The starting design is an antibody Fv, a heavy-chain variable domain (HC) paired with a light-chain variable domain (LC), placed against a DUF2325 domain-containing protein from a Polyangiaceae bacterium. Every structure and every shift in binding described here is predicted, not measured. Residues are numbered sequentially along each chain.

Target: MSKIVQRNNGSFLEAGMRIAVIGGHDRSEVALGAVARESGHELEFHPGHVGGRGANEIRRIVARADLVVVVTDVNSHGAVNVARGEARKHHHRVVYTKRFGTHQLERLLMAG
Starting design: VH: EVQLVESGGGLIQPGGSLRLSCAASGLTFSKYPMSWVRQAPGKGLEWVSVLSSSGRTNYAGSVKGRFTISRDNSKNTLYLQMNSLRAEDTAVYYCARQFFSTDFYVWGQGTTVTVSS VL: DIQMTQSPSSLSASVGDRVTITCRASQSIDIQLNWYQQKPGKAPKLLIYAASFLESGVPSRFSGSGSGTDFTLTISSLQPEDFATYYCQQVYDLLEWTFGPGTKVDIK

Modelled complex:
């Protein structure tokens, strides 16, 4: 039986969550996905390009997510705005961070 | 459009109790964490308590053991039960949505609690 | 506990002035800092999220910068409606979100 990590500050995730990561380096996608799956979650990654079909792809990924991570160092302001707008429409949790690697994901999964 | 309306404030003597309510429209409480934030006259903002979507709670040290946050999902209403009130609890109490770096910052207009002899 | 400080505690300025307010966290909070404006008798209003991103409907004269422990809010040309108290808030801690003590901006 997997034990849900609980802290006094209310920081735990429900099993089977869909996590959207908007932005960040493409090379991290495989490692991030592996960490999420090991914890019982699914991760969808988008590089944060808004041109062409990119904005609508971001909207779809965010719309079906339970938690949205927006990585600001490598995103355009346009991608940040699209992700924020869609998350706000669906009342999703959003985390903004400069960088997002496996250590940051592990902290997030433990904290909730 | 999301709206939050606080009520239940008033004048109370030290040691008394009050229950604050926050009614929401356009937002389902059970899906999202909700907070109480207070502001004493002439002072800054102080986070008071949070209720997470999963039902977990946390409190500022100054109110822990005296205040209890809860919700009634059928009424889409958040509550703050305040017991053993002290003069320093005098403040405008805001209901707010703010959680885990989430920037959804819908605030009510506040309800005033005055604790004095 | 993450402690937040702000400087200055108050300032007086004229319409058209450039105003800079600083906020410091007791430990690194990444970019997970918000700025709020509050006018007397009203609830706070979000201006800046994630340290530097302007909330929708906020005039472009407002800008934010910083990461880690040191953050600034800048008003490039102060307007009459900008006389208010400004608060920073860390949102790095997951359930204990602390505000700075506020900076009051008064008319000179």
């Amino acid at each position: 039986m997997s034990k849900i990590v609980q802290r006094n500050n209310g920081s735990f995730l429900e099993a089977g969550m869909r996590i959207a990561v908007i932005g960040g380096h493409d090379r991290s996608e495989v490692a991030l996905g592996a960490v999420a799956r090991e914890s019982g979650h699914e991760l969808e990654f988008h590089p944060g390009h808004v041109g062409g079909r990119g904005a609508n792809e971001i909207r779809r990924i965010v719309a079906r997510a339970d938690l949205v991570v927006v990585v600001t160092d490598v995103n355009s302001h346009g991608a940040v705005n699209v992700a924020r707008g869609e998350a706000r429409k669906h009342h999703h949790r959003v985390v903004y961070t400069k960088r997002f690697g496996t250590h940051q994901l592990e902290r997030l999964l433990m904290a909730g | 459009e999301v709206q939050l309306v606080e009520s239940g404030g008033g004048l109370i003597q030290p040691g008394g109790s009050l229950r604050l309510s926050c009614a929401a429209s356009g937002l389902t409480f059970s899906k999202y964490p909700m907070s109480w934030v207070r502001q004493a006259p002439g002072k800054g903002l102080e986070w008071v308590s949070v209720l997470s979507s999963s039902g977990r709670t946390n409190y500022a040290g100054s109110v822990k053991g005296r205040f209890t946050i809860s919700r009634d999902n059928s009424k889409n209403t958040l509550y703050l039960q305040m017991n053993s009130l002290r003069a320093e609890d005098t403040a405008v109490y805001y209901c707010a949505r703010q959680f885990f770096s989430t920037d959804f910052y819908v605030w009510g207009q506040g309800t005033t609690v005055t604790v004095s002899s | 506990d993450i402690q937040m400080t702000q400087s200055p505690s108050s300032l007086s300025a004229s319409v058209g002035d450039r105003v800079t307010i600083t906020c410091r966290a007791s430990q690194s909070i990444d970019i997970q800092l918000n700025w709020y404006q509050q006018k007397p008798g009203k609830a706070p209003k979000l201006l800046i999220y994630a340290a530097s991103f302007l909330e929708s409907g906020v005039p472009s004269r407002f800008s934010g910068s910083g990461s880690g422990t040191d953050f600034t809010l800048t008003i490039s040309s102060l307007q009459p409606e900008d006389f208010a108290t400004y608060y920073c808030q860390q949102v790095y801690d997951l359930l204990e979100w602390t505000f700075g003590p506020g900076t009051k901006v008064d008319i000179k």

In the modelled complex, CDR-H3 lies over a positively charged patch of the target. HC D103 forms a salt bridge with target R84, HC F99 and F100 pack on target R93, and HC F104 and Y105 pack on target R88. HC R97 H-bonds to target H91. On the other side, LC E55 pairs with target R84 and R88, while CDR-L1 runs along the target strand at Y96 and T97. Each mutant below is built on the current lead, the best design so far, and its edits are kept only if it is predicted to bind better.

The first mutant pairs HC Y32E with LC D30L. HC Y32E and LC D30L / the target: strongly unfavorable, by prediction. In the current lead, HC Y32 (CDR-H1) packs on target H91, and LC D30 (CDR-L1) H-bonds to target T97 and to the backbone of target K98. The mutant has no reliable modelled pose, so its new contacts can't be read. Leucine can't replace aspartate's H-bonds, which may contribute, but the two edits are not separated. The lead is unchanged.

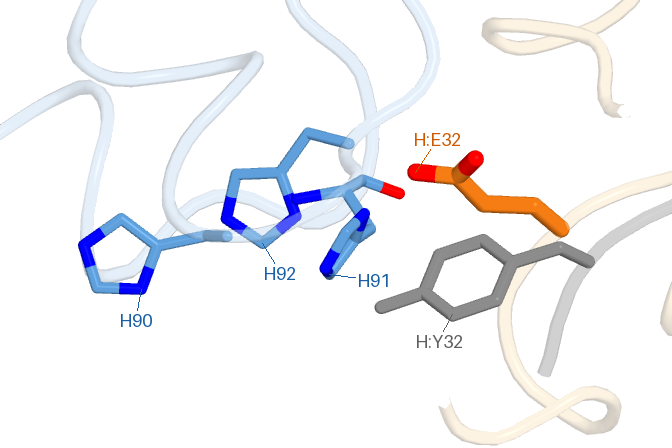
HC Y32E laid onto the earlier design's pose, with the old side chain in gray, the new one in orange and target residues H90, H91 and H92 in blue. Here and below, any dashes link polar atoms that lie close in one sampled model; the discussion ignores those that don't recur across predictions.

The next mutant carries LC D30I and LC L95V. If I had to sum up the pair in a word, it'd be worse, and by a wide predicted margin. LC D30 starts with the same H-bonds to target T97 and K98, while LC L95 (CDR-L3) has no steady contact with the target. Again the model settles on no dependable pose. Isoleucine has no polar group to stand in for aspartate's, a likely factor, though LC L95V can't be ruled out. Neither edit is kept.

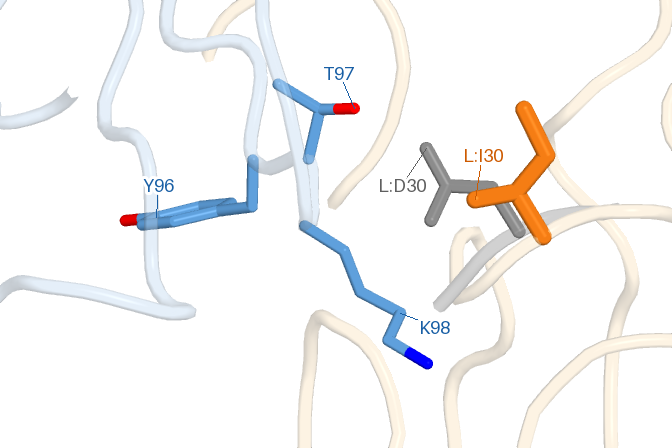
LC D30I laid onto the earlier design's pose, near target residues Y96, T97 and K98.

HC S101N and LC L95W come next. Were the binder to take on both, the predicted result would be an improvement in binding. HC S101 (CDR-H3) only grazes target V94, V95 and Y96, and LC L95 has no steady contact. Afterwards HC N101 lightly meets target F12 and LC W95 lightly meets target G10. Nearby, HC Y32 gains an H-bond to target H91, and HC F99 trades target R93 for R88. Contacts this light don't clearly explain the gain, and the edits can't be credited separately. Both join the current lead.

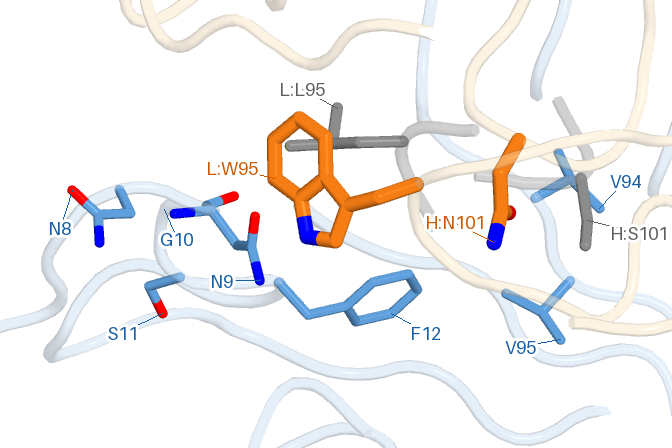
LC L95W and HC S101N, near target residues N8, N9, G10, S11, F12, V94 and V95.

The following mutant has one edit, LC I31T. Placed in the current lead, it is predicted to shift binding to the target very unfavorably. LC I31 (CDR-L1) packs on target T72, Y96, T97 and K98, and the mutant yields no trustworthy pose in which to see what threonine does instead. Threonine is more polar than isoleucine and offers less hydrophobic surface, so lost packing is a reasonable inference. With nothing else changed, the predicted loss belongs to this edit. Isoleucine stays.

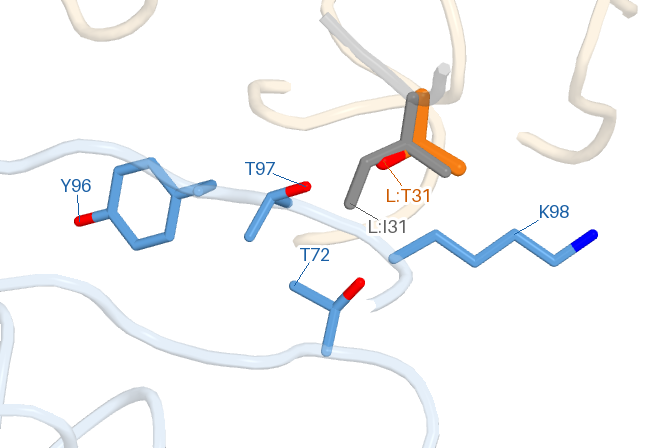
LC I31T, near target residues T72, Y96, T97 and K98.

HC F104N is also tested alone. Comment attached to HC F104N: seems to help binding, by prediction. In the current lead, HC F104 (CDR-H3) has no steady target contact; asparagine comes lightly against target H91, H92 and R93. The neighborhood also rearranges: the backbone of HC K31 H-bonds to target R93, HC Y32 moves its packing from target H91 to R93, and HC P33 packs on target F12. A small polar side chain may suit this polar, charged surface better than phenylalanine. The edit joins the current lead.

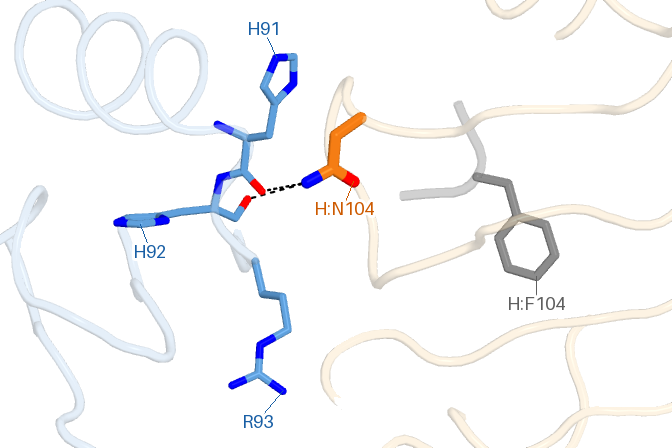
HC F104N, with the old binder laid onto the new pose, near target residues H91, H92 and R93.

The next mutant combines LC D30F with LC L94N. After these edits, the predicted affinity for the target is much lower. LC D30 holds target T97 and the backbone of K98 by H-bonds, and LC L94 (CDR-L3) packs on target F12 and L108. No firm pose emerges for the mutant. Phenylalanine lacks aspartate's charge and asparagine is a poor hydrophobic partner, so either edit could contribute. The lead is unchanged.

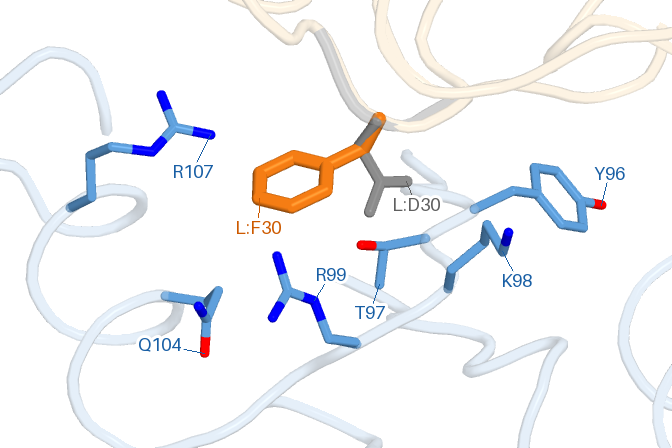
LC D30F laid onto the earlier design's pose, near target residues Y96, T97, K98, R99, Q104 and R107.

HC K31T is then joined with LC A50L. HC K31T and LC A50L / the target: strongly unfavorable, as modelled. The backbone of HC K31 (CDR-H1) H-bonds to target R93, and LC A50 (CDR-L2) packs on target Y96. The new pose is too uncertain to interpret. Leucine is larger than alanine and may crowd target Y96, but the contacts don't settle which edit matters. Neither is kept.

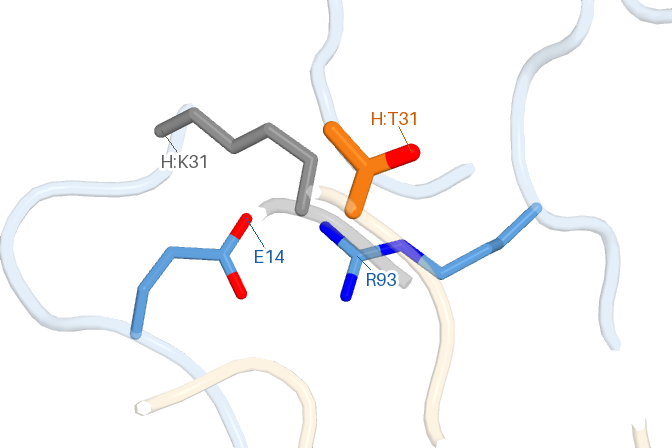
HC K31T, near target residues E14 and R93.

HC V50I and LC F53D form the next mutant. If I had to sum up the pair in a word, it'd be neutral, by prediction. HC V50 (CDR-H2) packs on target F12, and isoleucine does the same. LC F53 (CDR-L2) packs on target V80, R84 and Y96; aspartate gives that up for a salt bridge with target R84. LC D93 also gains a salt bridge with target R7. The new charge pairing may offset the lost packing. The lead stays as it is.

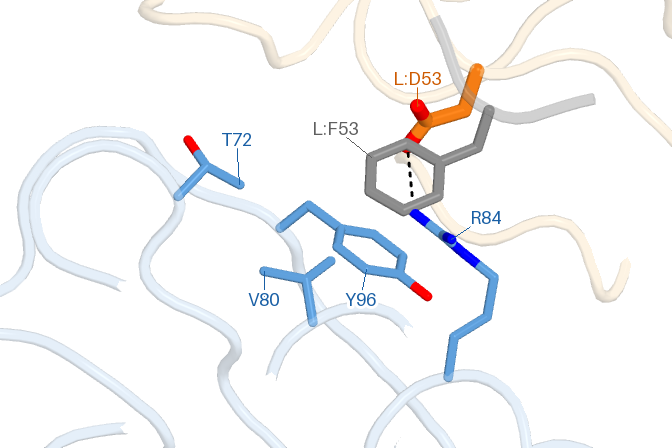
LC F53D, near target residues T72, V80, R84 and Y96.

The next edits are HC S53N and LC F53V. Were the binder to take on both, the predicted result would be a loss of binding. HC S53 (CDR-H2) shares a backbone-to-backbone H-bond with target F12, and its side chain H-bonds to the F12 backbone and to target E14. Asparagine keeps the first bond and packs on target L13, but loses the side-chain bonds. LC V53 only brushes target R84, perhaps because valine is smaller than phenylalanine. The backbone bond from HC K31 to target R93 also goes. The two edits aren't separated, and neither is kept.

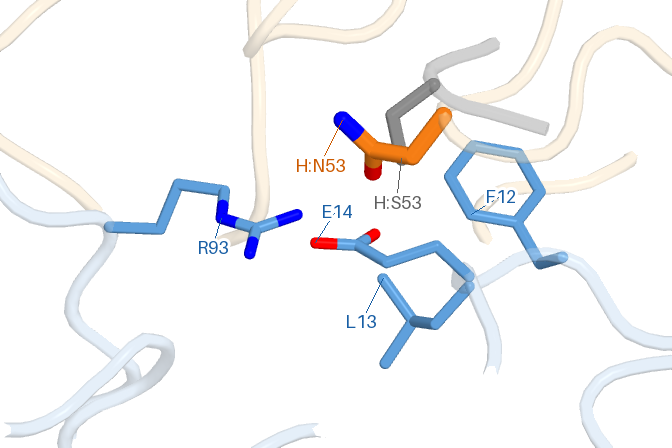
HC S53N, near target residues F12, L13, E14 and R93.

HC Y32W is then paired with HC D103E. Placed in the current lead, the pair is predicted to shift binding to the target favorably. HC Y32 packs on target R93 and H-bonds to the backbone of target H91; tryptophan keeps the packing but not the bond. HC D103 (CDR-H3) forms a salt bridge with target R88, and glutamate keeps it while also packing on that arginine. HC T102 gains an H-bond to the backbone of target V94. Glutamate's extra length, with the same charge, may help it cover R88, though credit can't be divided. Both edits join the current lead.

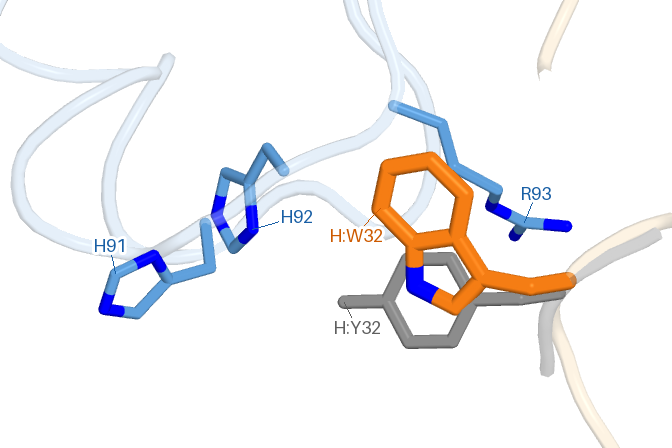
HC Y32W, near target residues H91, H92 and R93.

HC K31A and LC I31E follow. Comment attached to the pair: seems to hurt binding badly, by prediction. HC A31 keeps the backbone H-bond to target R93. LC I31, which packs on target Y96, T97 and K98, becomes a glutamate with only an H-bond to target T97. In CDR-H3, HC F100 leaves target F12 for V95 and L108, and HC N101 no longer packs on target Y96. A charged side chain likely replaces isoleucine's hydrophobic packing poorly, though HC K31A may also contribute. The lead is unchanged.

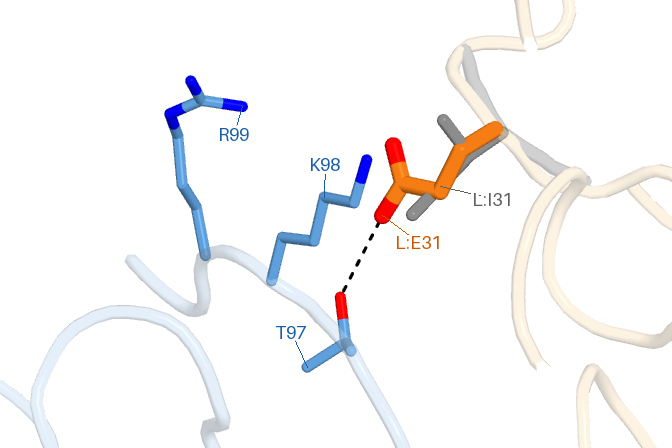
LC I31E, with the old binder laid onto the new pose, near target residues T97, K98 and R99.

The next mutant holds HC S53H and HC F99W. After these edits, the predicted affinity for the target is lower. HC S53 loses its side-chain H-bond to target R93; histidine keeps the backbone bond to target F12 and packs on target L13 and E14. HC W99 (CDR-H3) retains most of phenylalanine's packing and H-bonds to the backbone of target V94. Meanwhile, HC S52 and S54 lose H-bonds to target F12. Both new side chains are bulkier, which may disturb this loop, but the pair leaves the cause open. Neither is kept.

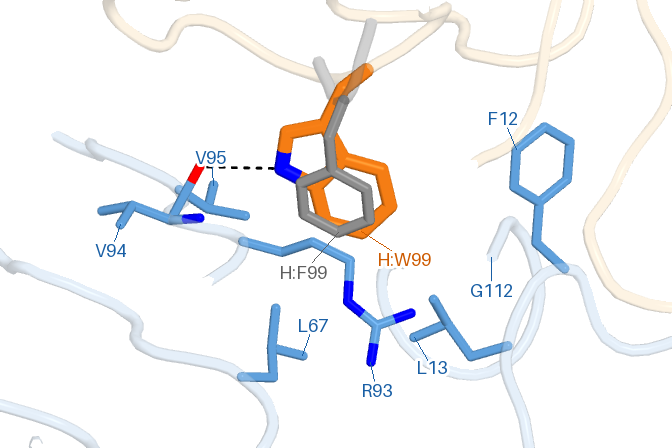
HC F99W, near target residues F12, L13, L67, R93, V94, V95 and G112.

LC D30S and LC I31V change neighboring CDR-L1 positions. LC D30S and LC I31V / the target: strongly unfavorable, by prediction. Aspartate's H-bonds to target T97 and K98 disappear, as does isoleucine's packing on target Y96, T97 and K98; neither new residue has a steady contact. Serine lacks aspartate's charge and valine is smaller than isoleucine, so both changes may weaken this edge. New contacts elsewhere, such as LC W95 on target N8, don't appear to compensate. The original pair stays.

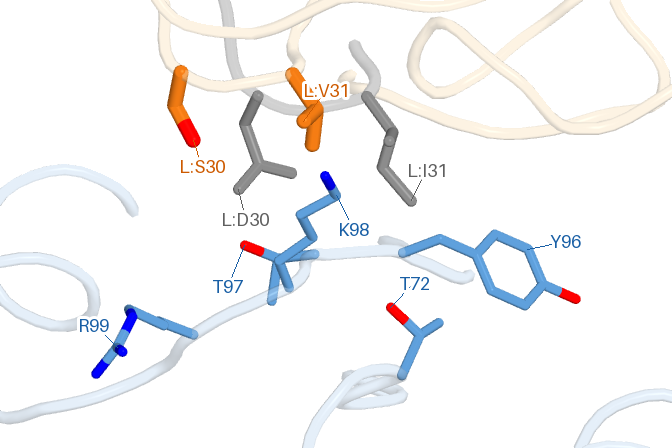
LC D30S and LC I31V, near target residues T72, Y96, T97, K98 and R99.

HC S54A and HC R56E both fall in CDR-H2. If I had to sum up the pair in a word, it'd be neutral, by prediction. HC S54 loses its side-chain H-bonds to the backbones of target S11 and F12, but alanine keeps the backbone-to-backbone bond with F12 and the packing on target L13. HC R56 gives up an H-bond to the backbone of target N9, leaving glutamate packed on target G10. The surviving backbone bond may be enough here, though one edit could mask the other. The lead stays.

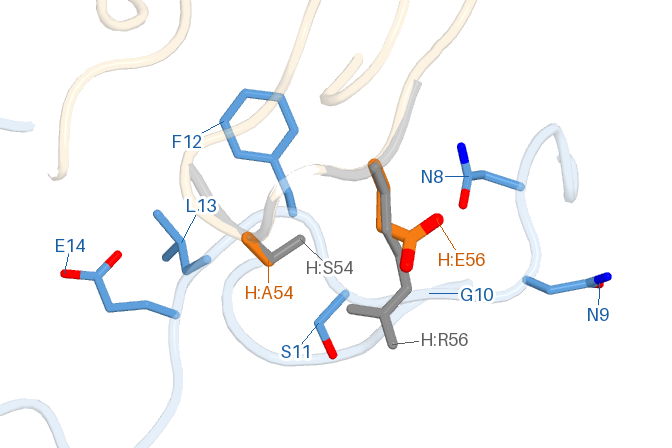
HC S54A and HC R56E, near target residues N8, N9, G10, S11, F12, L13 and E14.

Next come HC N58Q and LC Y92Q. Were the binder to take on both, the predicted result would be no change in binding. HC position 58 (CDR-H2) has no steady target contact before or after. LC Y92 (CDR-L3) contacts target R107 through a backbone H-bond, a side-chain H-bond and packing; glutamine keeps only the backbone bond. That bond doesn't depend directly on side-chain identity, which may explain the tolerance. Neither edit is carried forward.

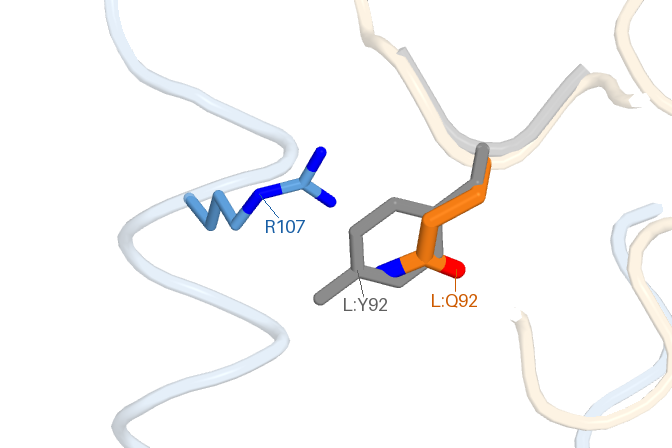
LC Y92Q, near target residue R107.

HC N58D is tried alone. Placed in the current lead, it is predicted to leave binding to the target where it was. Asparagine has no steady contact, and aspartate only skims target R7 and N8. Opposite charges could attract here, but so slight a contact may add little. HC F100 also picks up target V95 and L108, without a predicted gain. The lead is unchanged.

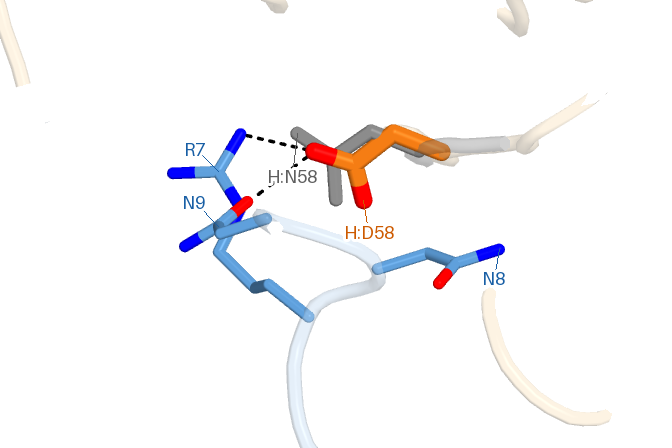
HC N58D, near target residues R7, N8 and N9.

HC W32Y, which restores the starting residue, is paired with LC W95L. Comment attached to the pair: seems to hurt binding, by prediction. HC Y32 still packs on target R93. LC W95 packs on target S11 and F12, whereas leucine reaches only F12. HC V50 loses target F12, and HC T102 loses its H-bond to the backbone of target V94. Leucine's smaller, non-aromatic side chain may cover the loop less well, but the edits aren't separated. Both tryptophans stay.

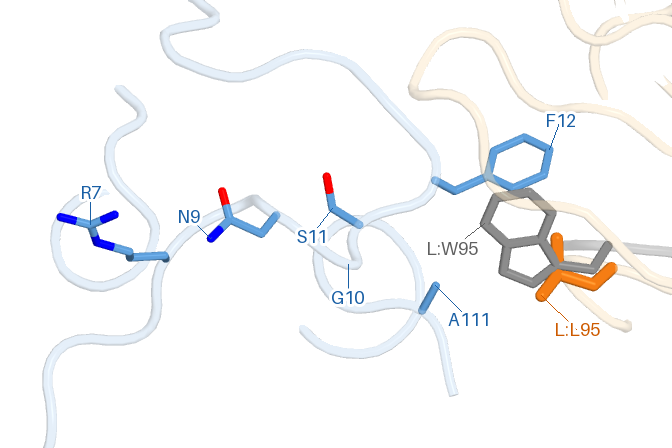
LC W95L, near target residues R7, N9, G10, S11, F12 and A111.

The last mutant combines HC W32T with LC W95Y. After these edits, the predicted affinity for the target is lower. HC T32 has no steady contact, so the packing on target R93 is gone. LC Y95 still packs on target F12 and adds A111 and G112. HC T102 again loses its H-bond to the backbone of target V94. Threonine has no aromatic ring to lay against an arginine, a plausible cause, though LC W95Y may share it. Neither edit is kept.

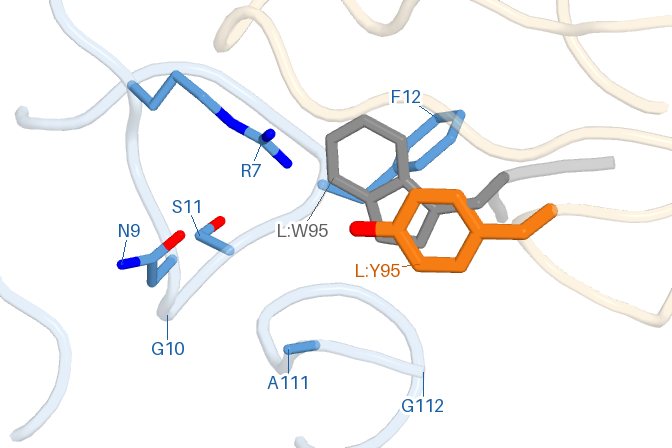
LC W95Y, near target residues R7, N9, G10, S11, F12, A111 and G112.

The overall best is therefore the lead carrying HC Y32W, S101N, D103E and F104N with LC L95W. It is predicted to bind far better than the starting design.

Final design: VH: EVQLVESGGGLIQPGGSLRLSCAASGLTFSKWPMSWVRQAPGKGLEWVSVLSSSGRTNYAGSVKGRFTISRDNSKNTLYLQMNSLRAEDTAVYYCARQFFNTENYVWGQGTTVTVSS VL: DIQMTQSPSSLSASVGDRVTITCRASQSIDIQLNWYQQKPGKAPKLLIYAASFLESGVPSRFSGSGSGTDFTLTISSLQPEDFATYYCQQVYDLWEWTFGPGTKVDIK

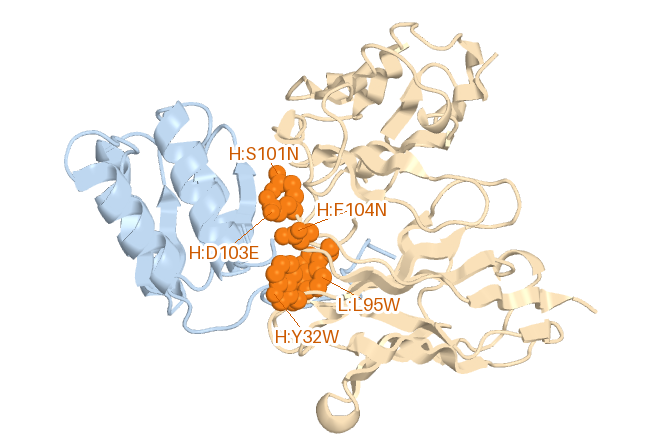
The whole final complex, with the target in pale blue, the binder in pale orange and the side chains that differ from the start as orange spheres.

The predictions favor a binder that meets this target in three places. The first is the strand edge at target Y96, T97 and K98. It appears to want a hydrophobic side chain at LC 31: threonine alone is predicted to be very costly, and glutamate and valine fail in pairs. At LC 30 it seems to want aspartate, since leucine, isoleucine, phenylalanine and serine all appear in much weaker mutants, though never alone.

The second is the loop around target F12. It is covered by hydrophobic residues such as HC P33, V50 and F100 and LC W95, and held by H-bonds from CDR-H2. Small serine looks safest at HC 53, where asparagine and histidine both accompany losses. HC 54 and 56 look more forgiving. Tryptophan is favored at LC 95, always with the caveat of a partner edit.

The third is the basic patch at target R88 and R93. It suits an acidic side chain at HC 103, an aromatic one at HC 32 and small, polar asparagine at HC 104, the last supported by a single edit. HC 58 appears to matter little. The main things to avoid are disrupting LC D30 and I31, and assuming that a new contact improves binding: several mutants gain contacts with no predicted benefit.